The target was a TetR/AcrR family transcriptional regulator from an uncultured Ruegeria species.

Target sequence: MVKRKTGDKLGDIRRATIAEVVECRSSAASVIAIAKRAGLAVGTVYRYYENKEQLLRAVYLAVKTELHNAMMTAAAEASGSKAKIRSMWFAVLARHKGLI

Starting minibinder sequence: SELEELKEELLKIFENDSEEAQKLKMEIKKEIIDYIKNSDDKDLKAISDDELEEFADYLVDAVIDILKGDKDPKKFEKEFLKSFNIMKNN

Computed backbone of the complex, before any changes:
């Protein structure tokens, strides 16, 4: 199978942004450091995002959307309201572990 | 769908901050704490008892905040960083 998008640059930027923000313990992470962690030129990151604020907003929204989808998937697989509710919380816990 | 109805029902329960909401939060919090205390995961096992209570409170609230669809990234960032700092530092 041939993938037209060779590498998930947006995914790489997202993961690098989260890692850099966690390591810096704030939104003070620089775009330069994020690009380096992602293995990308700084110009490549700026091709997707106008500035750091836009990058952070986009990345956190994407993470929140991913968590929401994981919660719904887990709940759909569980049987019964209590089990569905419980599975939503454990899906979030599992995703936090995967983000490290 | 059945799942969307459950989501809406959950949001109604927690939006009112009712006695039912508090009981559900307490049950889920206890399950999270028990899971973490019995986990083989090194990062989870390293969480101190004091930090575990705080982390469980975060997880209980995180699902509801995600379901609400709040688009404020600074709130999510702050809470998200707190949970990672707890796991990473312990």
């Amino acid at each position: 199978m041939v993938k037209r998008k060779t590498g998930d640059k947006l995914g790489d930027i997202r993961r690098a942004t989260i890692a850099e923000v966690v390591e810096c313990r704030s939104s003070a992470a620089s775009v330069i450091a994020i690009a380096k962690r992602a293995g990308l030129a700084v110009g490549t990151v700026y091709r997707y995002y106008e500035n750091k604020e836009q990058l952070l907003r986009a990345v956190y929204l994407a993470v929140k959307t991913e968590l929401h989808n994981a919660m719904m998937t887990a709940a759909a697989e569980a049987s019964g309201s209590k089990a569905k509710i419980r599975s939503m919380w454990f899906a979030v816990l599992a995703r936090h572990k995967g983000l490290i | 769908s059945e799942l969307e109805e459950l989501k809406e029902e959950l949001l109604k329960i927690f939006e009112n901050d009712s006695e039912e909401a508090q009981k559900l939060k307490m049950e889920i919090k206890k399950e999270i704490i028990d899971y973490i205390k019995n986990s083989d995961d090194k990062d989870l096992k390293a969480i101190s008892d004091d930090e575990l209570e705080e982390f469980a409170d975060y997880l209980v609230d995180a699902v509801i905040d995600i379901l609400k669809g709040d688009k404020d990234p600074k709130k999510f960032e702050k809470e998200f960083l707190k949970s990672f700092n707890i796991m990473k530092n312990n």

All structures and outcomes described here were predicted, and none was measured.

The first trial put leucine in place of binder Ile28, arginine in place of Glu31 and isoleucine in place of Phe84. Ile28 had touched target Trp89, Glu31 had formed a salt bridge with target Arg86, and Phe84 had met target Val22, His96 and Ile100. Per the model, these mutations probably impaired recognition, so the starting design remained the parent, the best design so far. No reliable binding arrangement emerged. Repulsion between the arginines was a plausible cause, though not an isolated one.

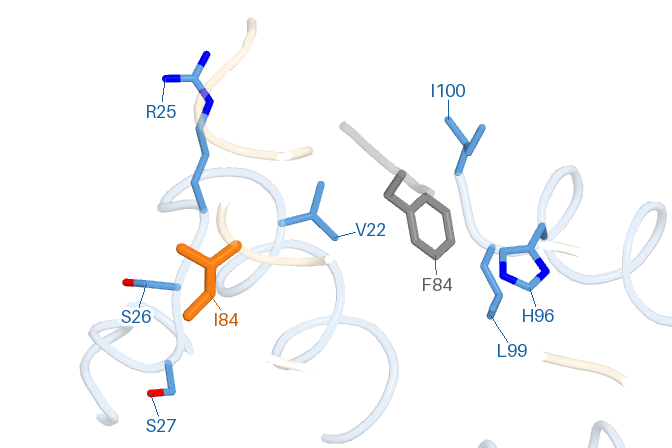
Isoleucine in place of binder Phe84, overlaid on the parent's pose near target Val22, His96 and Ile100, with the old side chain gray, the new one orange and target residues blue. Throughout, dashed lines are the polar contacts of just the one model drawn; the text counts only contacts that most of the models share.

The second trial put glutamine in place of binder Asp41, which had paired with target Lys97, and tyrosine in place of Val63, which had nestled against target Met71, Trp89 and Val92. The predicted verdict was an impaired binder. The variant could not be placed with confidence, perhaps because of the lost charge, crowding by the ring, or both.

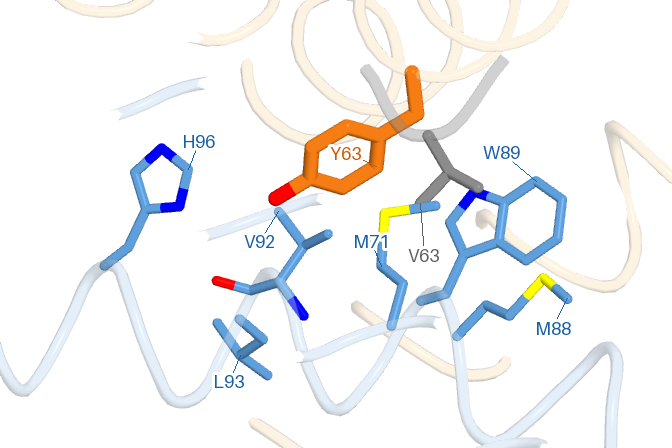
Tyrosine in place of binder Val63, overlaid on the parent's pose near target Met71, Trp89 and Val92.

The third trial put phenylalanine in place of binder Ile66, in helix 4, which had contacted target Lys64, Leu67, His68 and Met71. This variant was predicted to bind worse. Its position on the target was uncertain, suggesting that a site fitted to a branched side chain accommodated a rigid ring poorly.

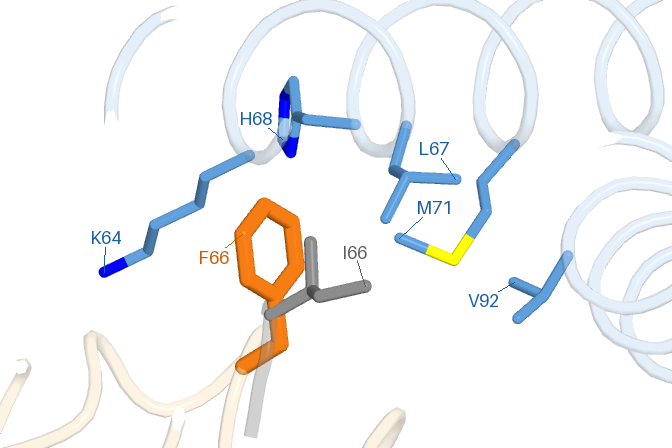
Phenylalanine in place of binder Ile66, beside target Lys64, Leu67, His68 and Met71.

The fourth trial put serine in place of binder Tyr58, which had hydrogen-bonded to target His96, and glycine in place of Phe80, which had rested on target Ile18 and Leu99. The model indicated that recognition probably suffered. It found no dependable complex. Both mutations removed large side chains, and glycine may also have loosened helix 5.

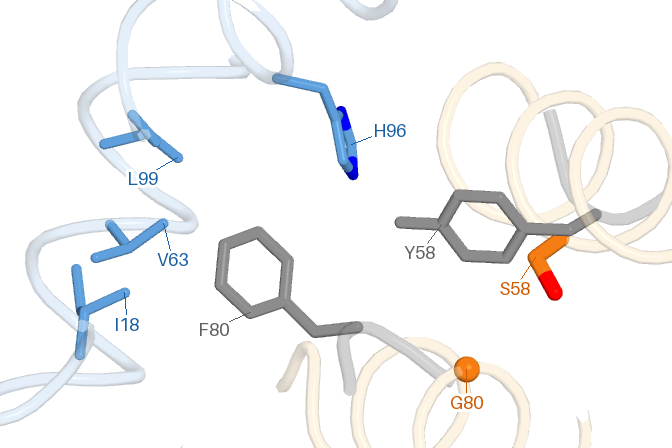
Glycine in place of binder Phe80 and serine in place of Tyr58, overlaid on the parent's pose near target Ile18, His96 and Leu99.

The fifth trial put tyrosine in place of binder Phe84, the helix 5 neighbor of target Val22, His96 and Ile100. The computed verdict was a roughly equivalent binder, and the parent was retained. The tyrosine met target Val22, Leu99 and Ile100, while a shift of the binder brought its Phe76 to target Lys64 and its Lys88 to target Val22. The added hydroxyl seemed tolerated but brought no net benefit.

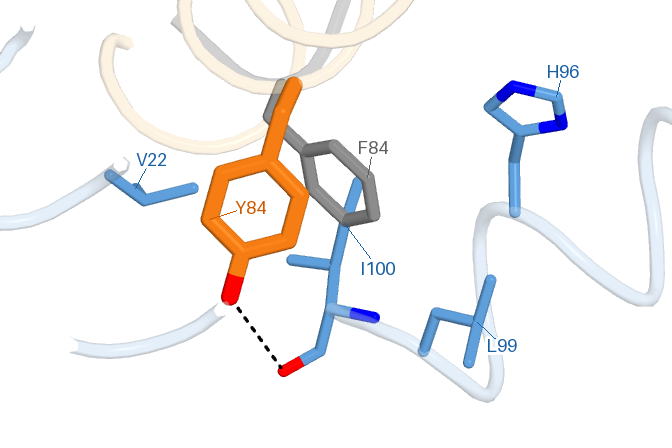
Tyrosine in place of binder Phe84, beside target Val22, His96, Leu99 and Ile100.

The sixth trial put alanine in place of binder Leu10, in helix 1, which had leaned on target Ile85 and Met88. For this variant, predicted binding was worse. No trustworthy arrangement resulted, probably because a methyl group was too short to cover that nonpolar patch.

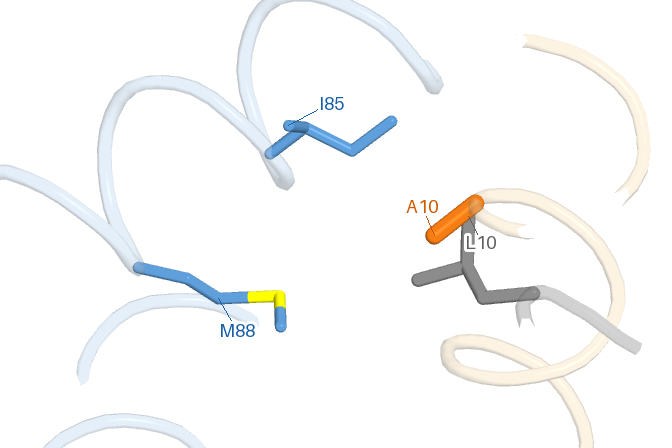
Alanine in place of binder Leu10, beside target Ile85 and Met88.

The seventh trial put valine in place of binder Tyr35, in helix 2, which had lain against target Phe90 and Leu93. According to the model, this probably weakened recognition. The new contacts could not be assigned, but valine's short reach and low helix propensity were both possible causes.

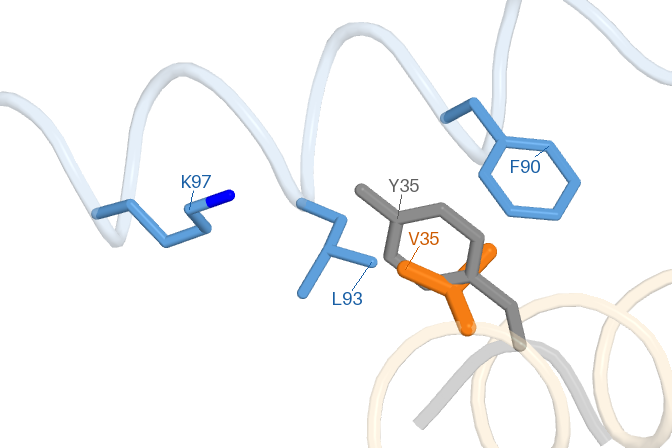
Valine in place of binder Tyr35, overlaid on the parent's pose near target Phe90, Leu93 and Lys97.

The eighth trial put proline in place of binder Ile28, leucine in place of Ile32 and tyrosine in place of Leu67. Ile28 had contacted target Trp89, Ile32 had grazed it, and binder Leu67 had met target Met71. The prediction was an impaired binder, with no well-defined placement. Proline may have disrupted helix 2, although the other mutations could also have contributed.

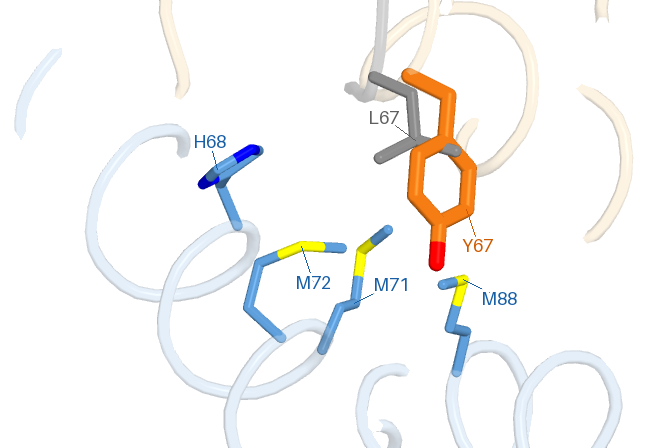
Tyrosine in place of binder Leu67, overlaid on the parent's pose near target His68, Met71, Met72 and Met88.

The ninth trial put leucine in place of binder Tyr35, the partner of target Phe90 and Leu93. The variant was expected to bind worse, and its complex was unresolved. Because leucine suits helices, loss of the large aromatic side chain seemed a better explanation for both this result and the one with valine.

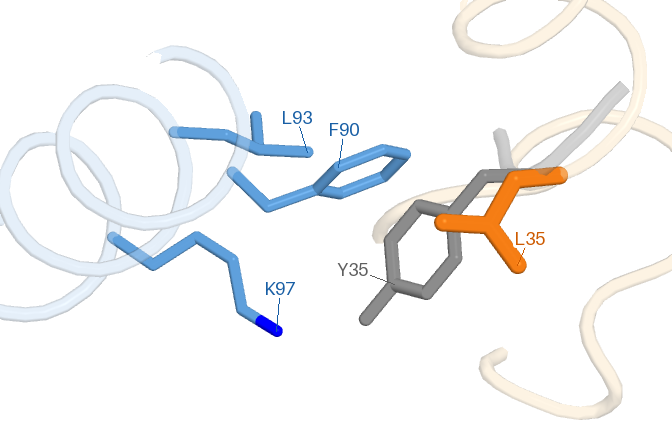
Leucine in place of binder Tyr35, overlaid on the parent's pose near target Phe90, Leu93 and Lys97.

The tenth trial put phenylalanine in place of binder Leu10, which had touched target Ile85 and Met88, and isoleucine in place of Phe80, which had touched target Ile18 and Leu99. Per the model, the pair probably impaired recognition. No convincing complex formed. Both positions stayed hydrophobic, so shape presumably mattered at one or both.

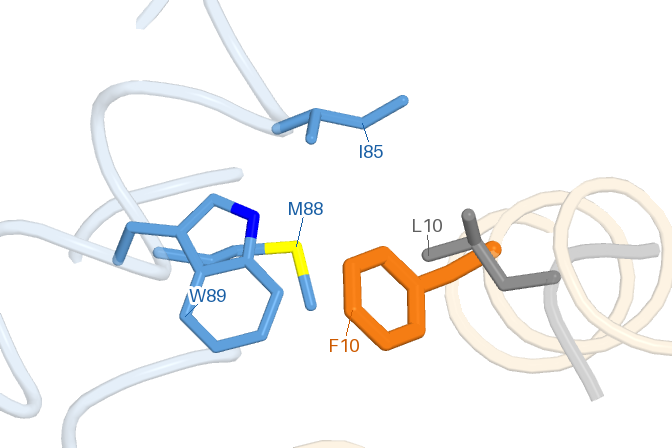
Phenylalanine in place of binder Leu10, beside target Ile85, Met88 and Trp89.

The eleventh trial put valine in place of binder Phe14, glutamate in place of Tyr35 and phenylalanine in place of Ile66. Phe14 had met target Trp89, Tyr35 had covered target Phe90 and Leu93, and Ile66 had met target Lys64, Leu67, His68 and Met71. The modelled verdict was an impaired binder, leaving the starting design as parent. The binding geometry was uncertain. Phenylalanine at binder position 66 had already been unfavorable alone, and losing the other rings may have added to the cost.

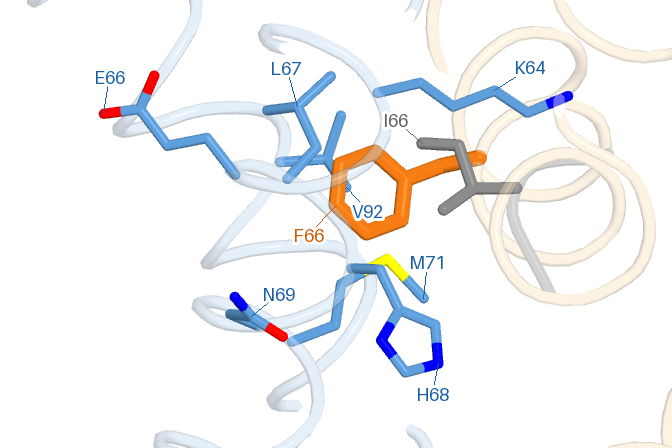
Phenylalanine in place of binder Ile66, overlaid on the parent's pose near target Lys64, Leu67, His68 and Met71.

The twelfth trial put leucine in place of binder Ala62, a helix 4 residue with no consistent target contact. The variant was predicted to bind far better and became the parent. Leu62 only brushed target Val92 and His96, but the binder shifted, bringing its Ile28, Phe76 and Ser83 against target Ile85, Lys64 and His96, respectively. The leucine's own contacts hardly explained the gain, so its bulk may have acted by reseating the helices.

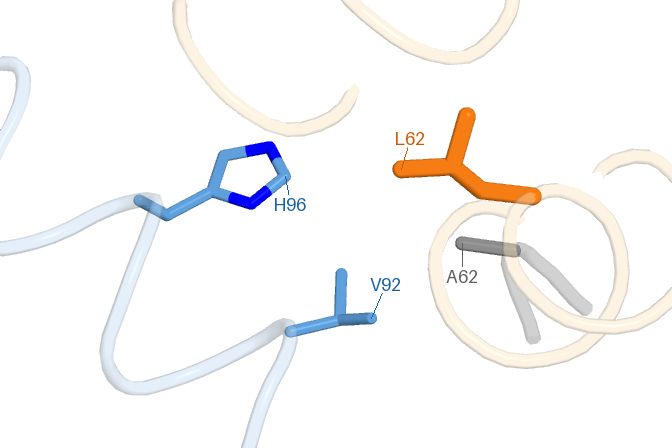
Leucine in place of binder Ala62, beside target Val92 and His96.

The thirteenth trial put glutamate in place of binder Leu3, in helix 1, which in the parent had covered target Met72, Ala75 and Ala76. The model suggested that recognition probably declined, and the mutation was dropped. Glu3 merely grazed target Met72. Binder Ile13 and Phe14 gained contact with target Ile85, but binder Leu6 left target Ser81 and Ile85 for Ala75, and binder Lys7 lost its hydrogen bond to target His68. A charge probably suited this nonpolar surface poorly.

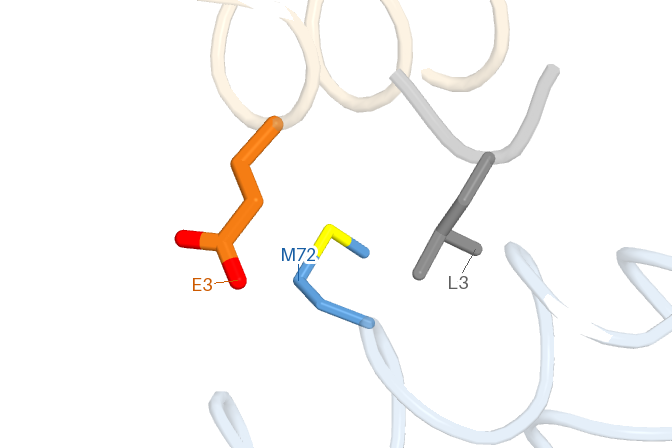
Glutamate in place of binder Leu3, near target Met72, with the parent overlaid on the variant's pose.

The fourteenth trial put phenylalanine in place of binder Leu59, lysine in place of Val60 and leucine in place of Phe84. Leu59 had contacted target Val92 and Leu93, Val60 had skimmed target Trp89, and Phe84 had met target Val22, His96, Leu99 and Ile100. The predicted verdict was a greatly improved binder, and all three mutations entered the parent.

Binder Phe59 additionally reached target His96, Lys60 still skimmed target Trp89, and Leu84 kept target Val22 and Ile100. Binder Asn85 and Lys88 formed backbone-mediated hydrogen bonds with target Arg25, against which Lys88 also settled, while binder Ser83 no longer pressed on target His96. The smaller residue at binder position 84 may have let helix 5 approach the Arg25 loop, but this trial could not apportion the credit.

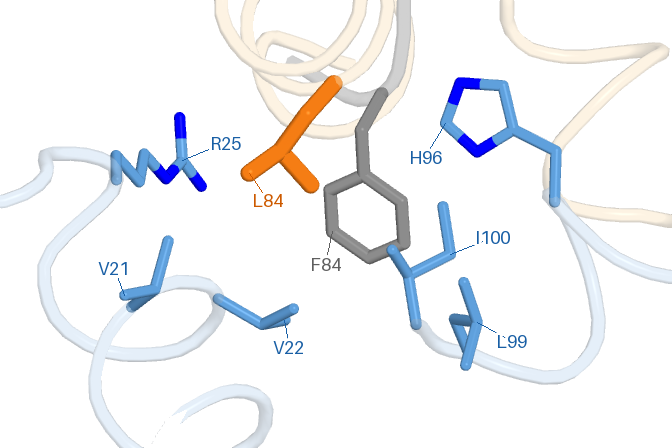
Leucine in place of binder Phe84, beside target Val22, Arg25, Leu99 and Ile100.

The fifteenth trial put leucine back in place of binder Phe59, which had spanned target Val92, Leu93 and His96. For this variant, computed binding was worse, and the parent stood. Leu59 retained only target Leu93, and binder Leu10 lost contact with target Ile85. In this background, the ring apparently supplied useful reach.

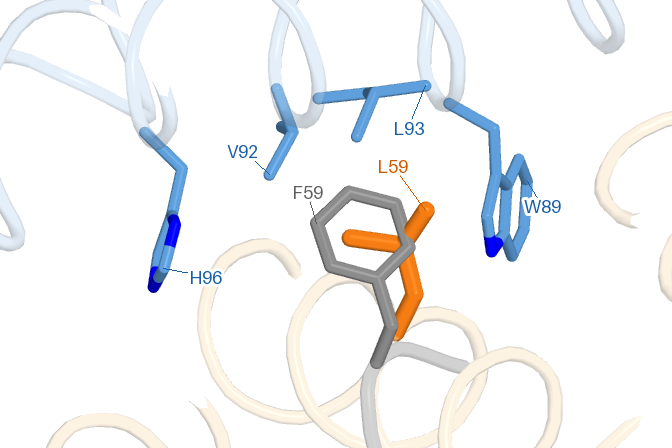
Leucine in place of binder Phe59, beside target Trp89, Val92, Leu93 and His96.

The sixteenth trial combined leucine in place of binder Phe59 with isoleucine in place of Asn85, in helix 5. Phe59 had touched target Val92, Leu93 and His96, and Asn85 had hydrogen-bonded to the backbone of target Arg25. Per the model, the pair probably enhanced recognition, and both mutations were kept.

Binder Ile85 lay against target Val21, Arg25 and Ser26, with a backbone hydrogen bond to Arg25. Leu59 now met target Trp89, Val92, Leu93 and His96, although binder Ile66, Leu81 and Lys88 lost packing against target Val92, Ser26 and Arg25, respectively. Since the leucine alone had been unfavorable, the gain pointed to the isoleucine, whose nonpolar surface may have anchored helix 5 and let Leu59 seat more fully.

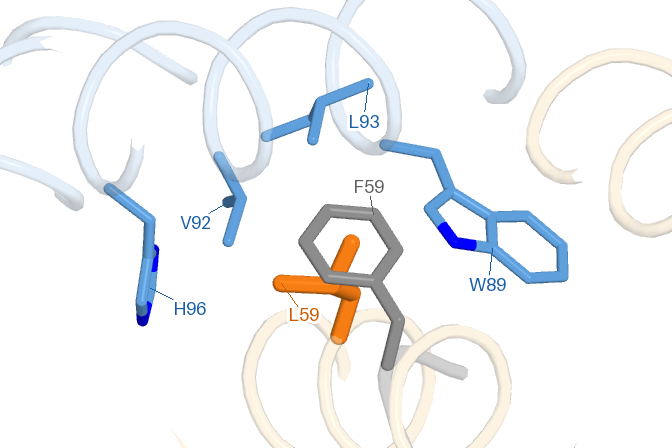
Leucine in place of binder Phe59, with target Trp89, Val92, Leu93 and His96 drawn.

This variant was the best overall, with a confidently modelled interface and far better predicted binding than the start. It carried leucine in place of Ala62 and of Phe84, lysine in place of Val60 and isoleucine in place of Asn85.

Final sequence: SELEELKEELLKIFENDSEEAQKLKMEIKKEIIDYIKNSDDKDLKAISDDELEEFADYLKDLVIDILKGDKDPKKFEKEFLKSLIIMKNN

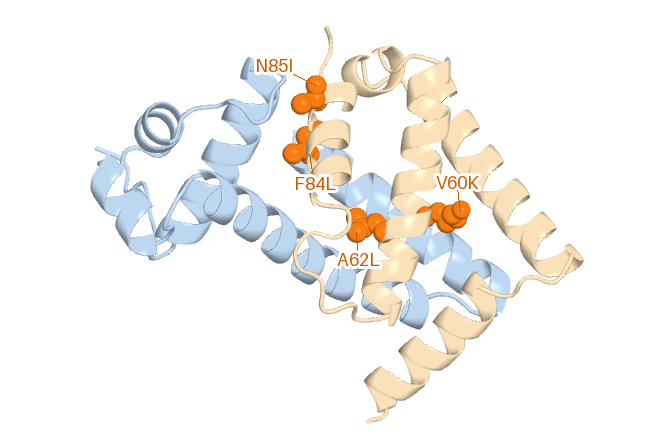
The whole final complex, with the target pale blue, the binder pale orange and the side chains that differ from the start as orange spheres.

The predictions favored a binder that covered the target's nonpolar surface around Met71, Ile85, Met88, Trp89, Phe90, Val92 and Leu93 with closely fitted side chains. On the binder, that meant leucines at positions 3 and 10, an aromatic residue at 35 and isoleucine at 66, with leucine preferred to alanine at 62. Position 59 favored phenylalanine beside binder Asn85, but leucine served once that residue was isoleucine. In helix 5, binder Phe80, Leu84 and Ile85 extended the hydrophobic cover to target Ile18, Val21, Leu99 and the Arg25 loop. Acidic binder residues at 31 and 41 complemented target Arg86 and Lys97, though neither was tested alone. The predictions argued against a negative charge at binder position 3, smaller side chains at 10 or 35 and a ring at 66. Less certainly, they also disfavored bulk at 63 and proline or glycine within the contacting helices.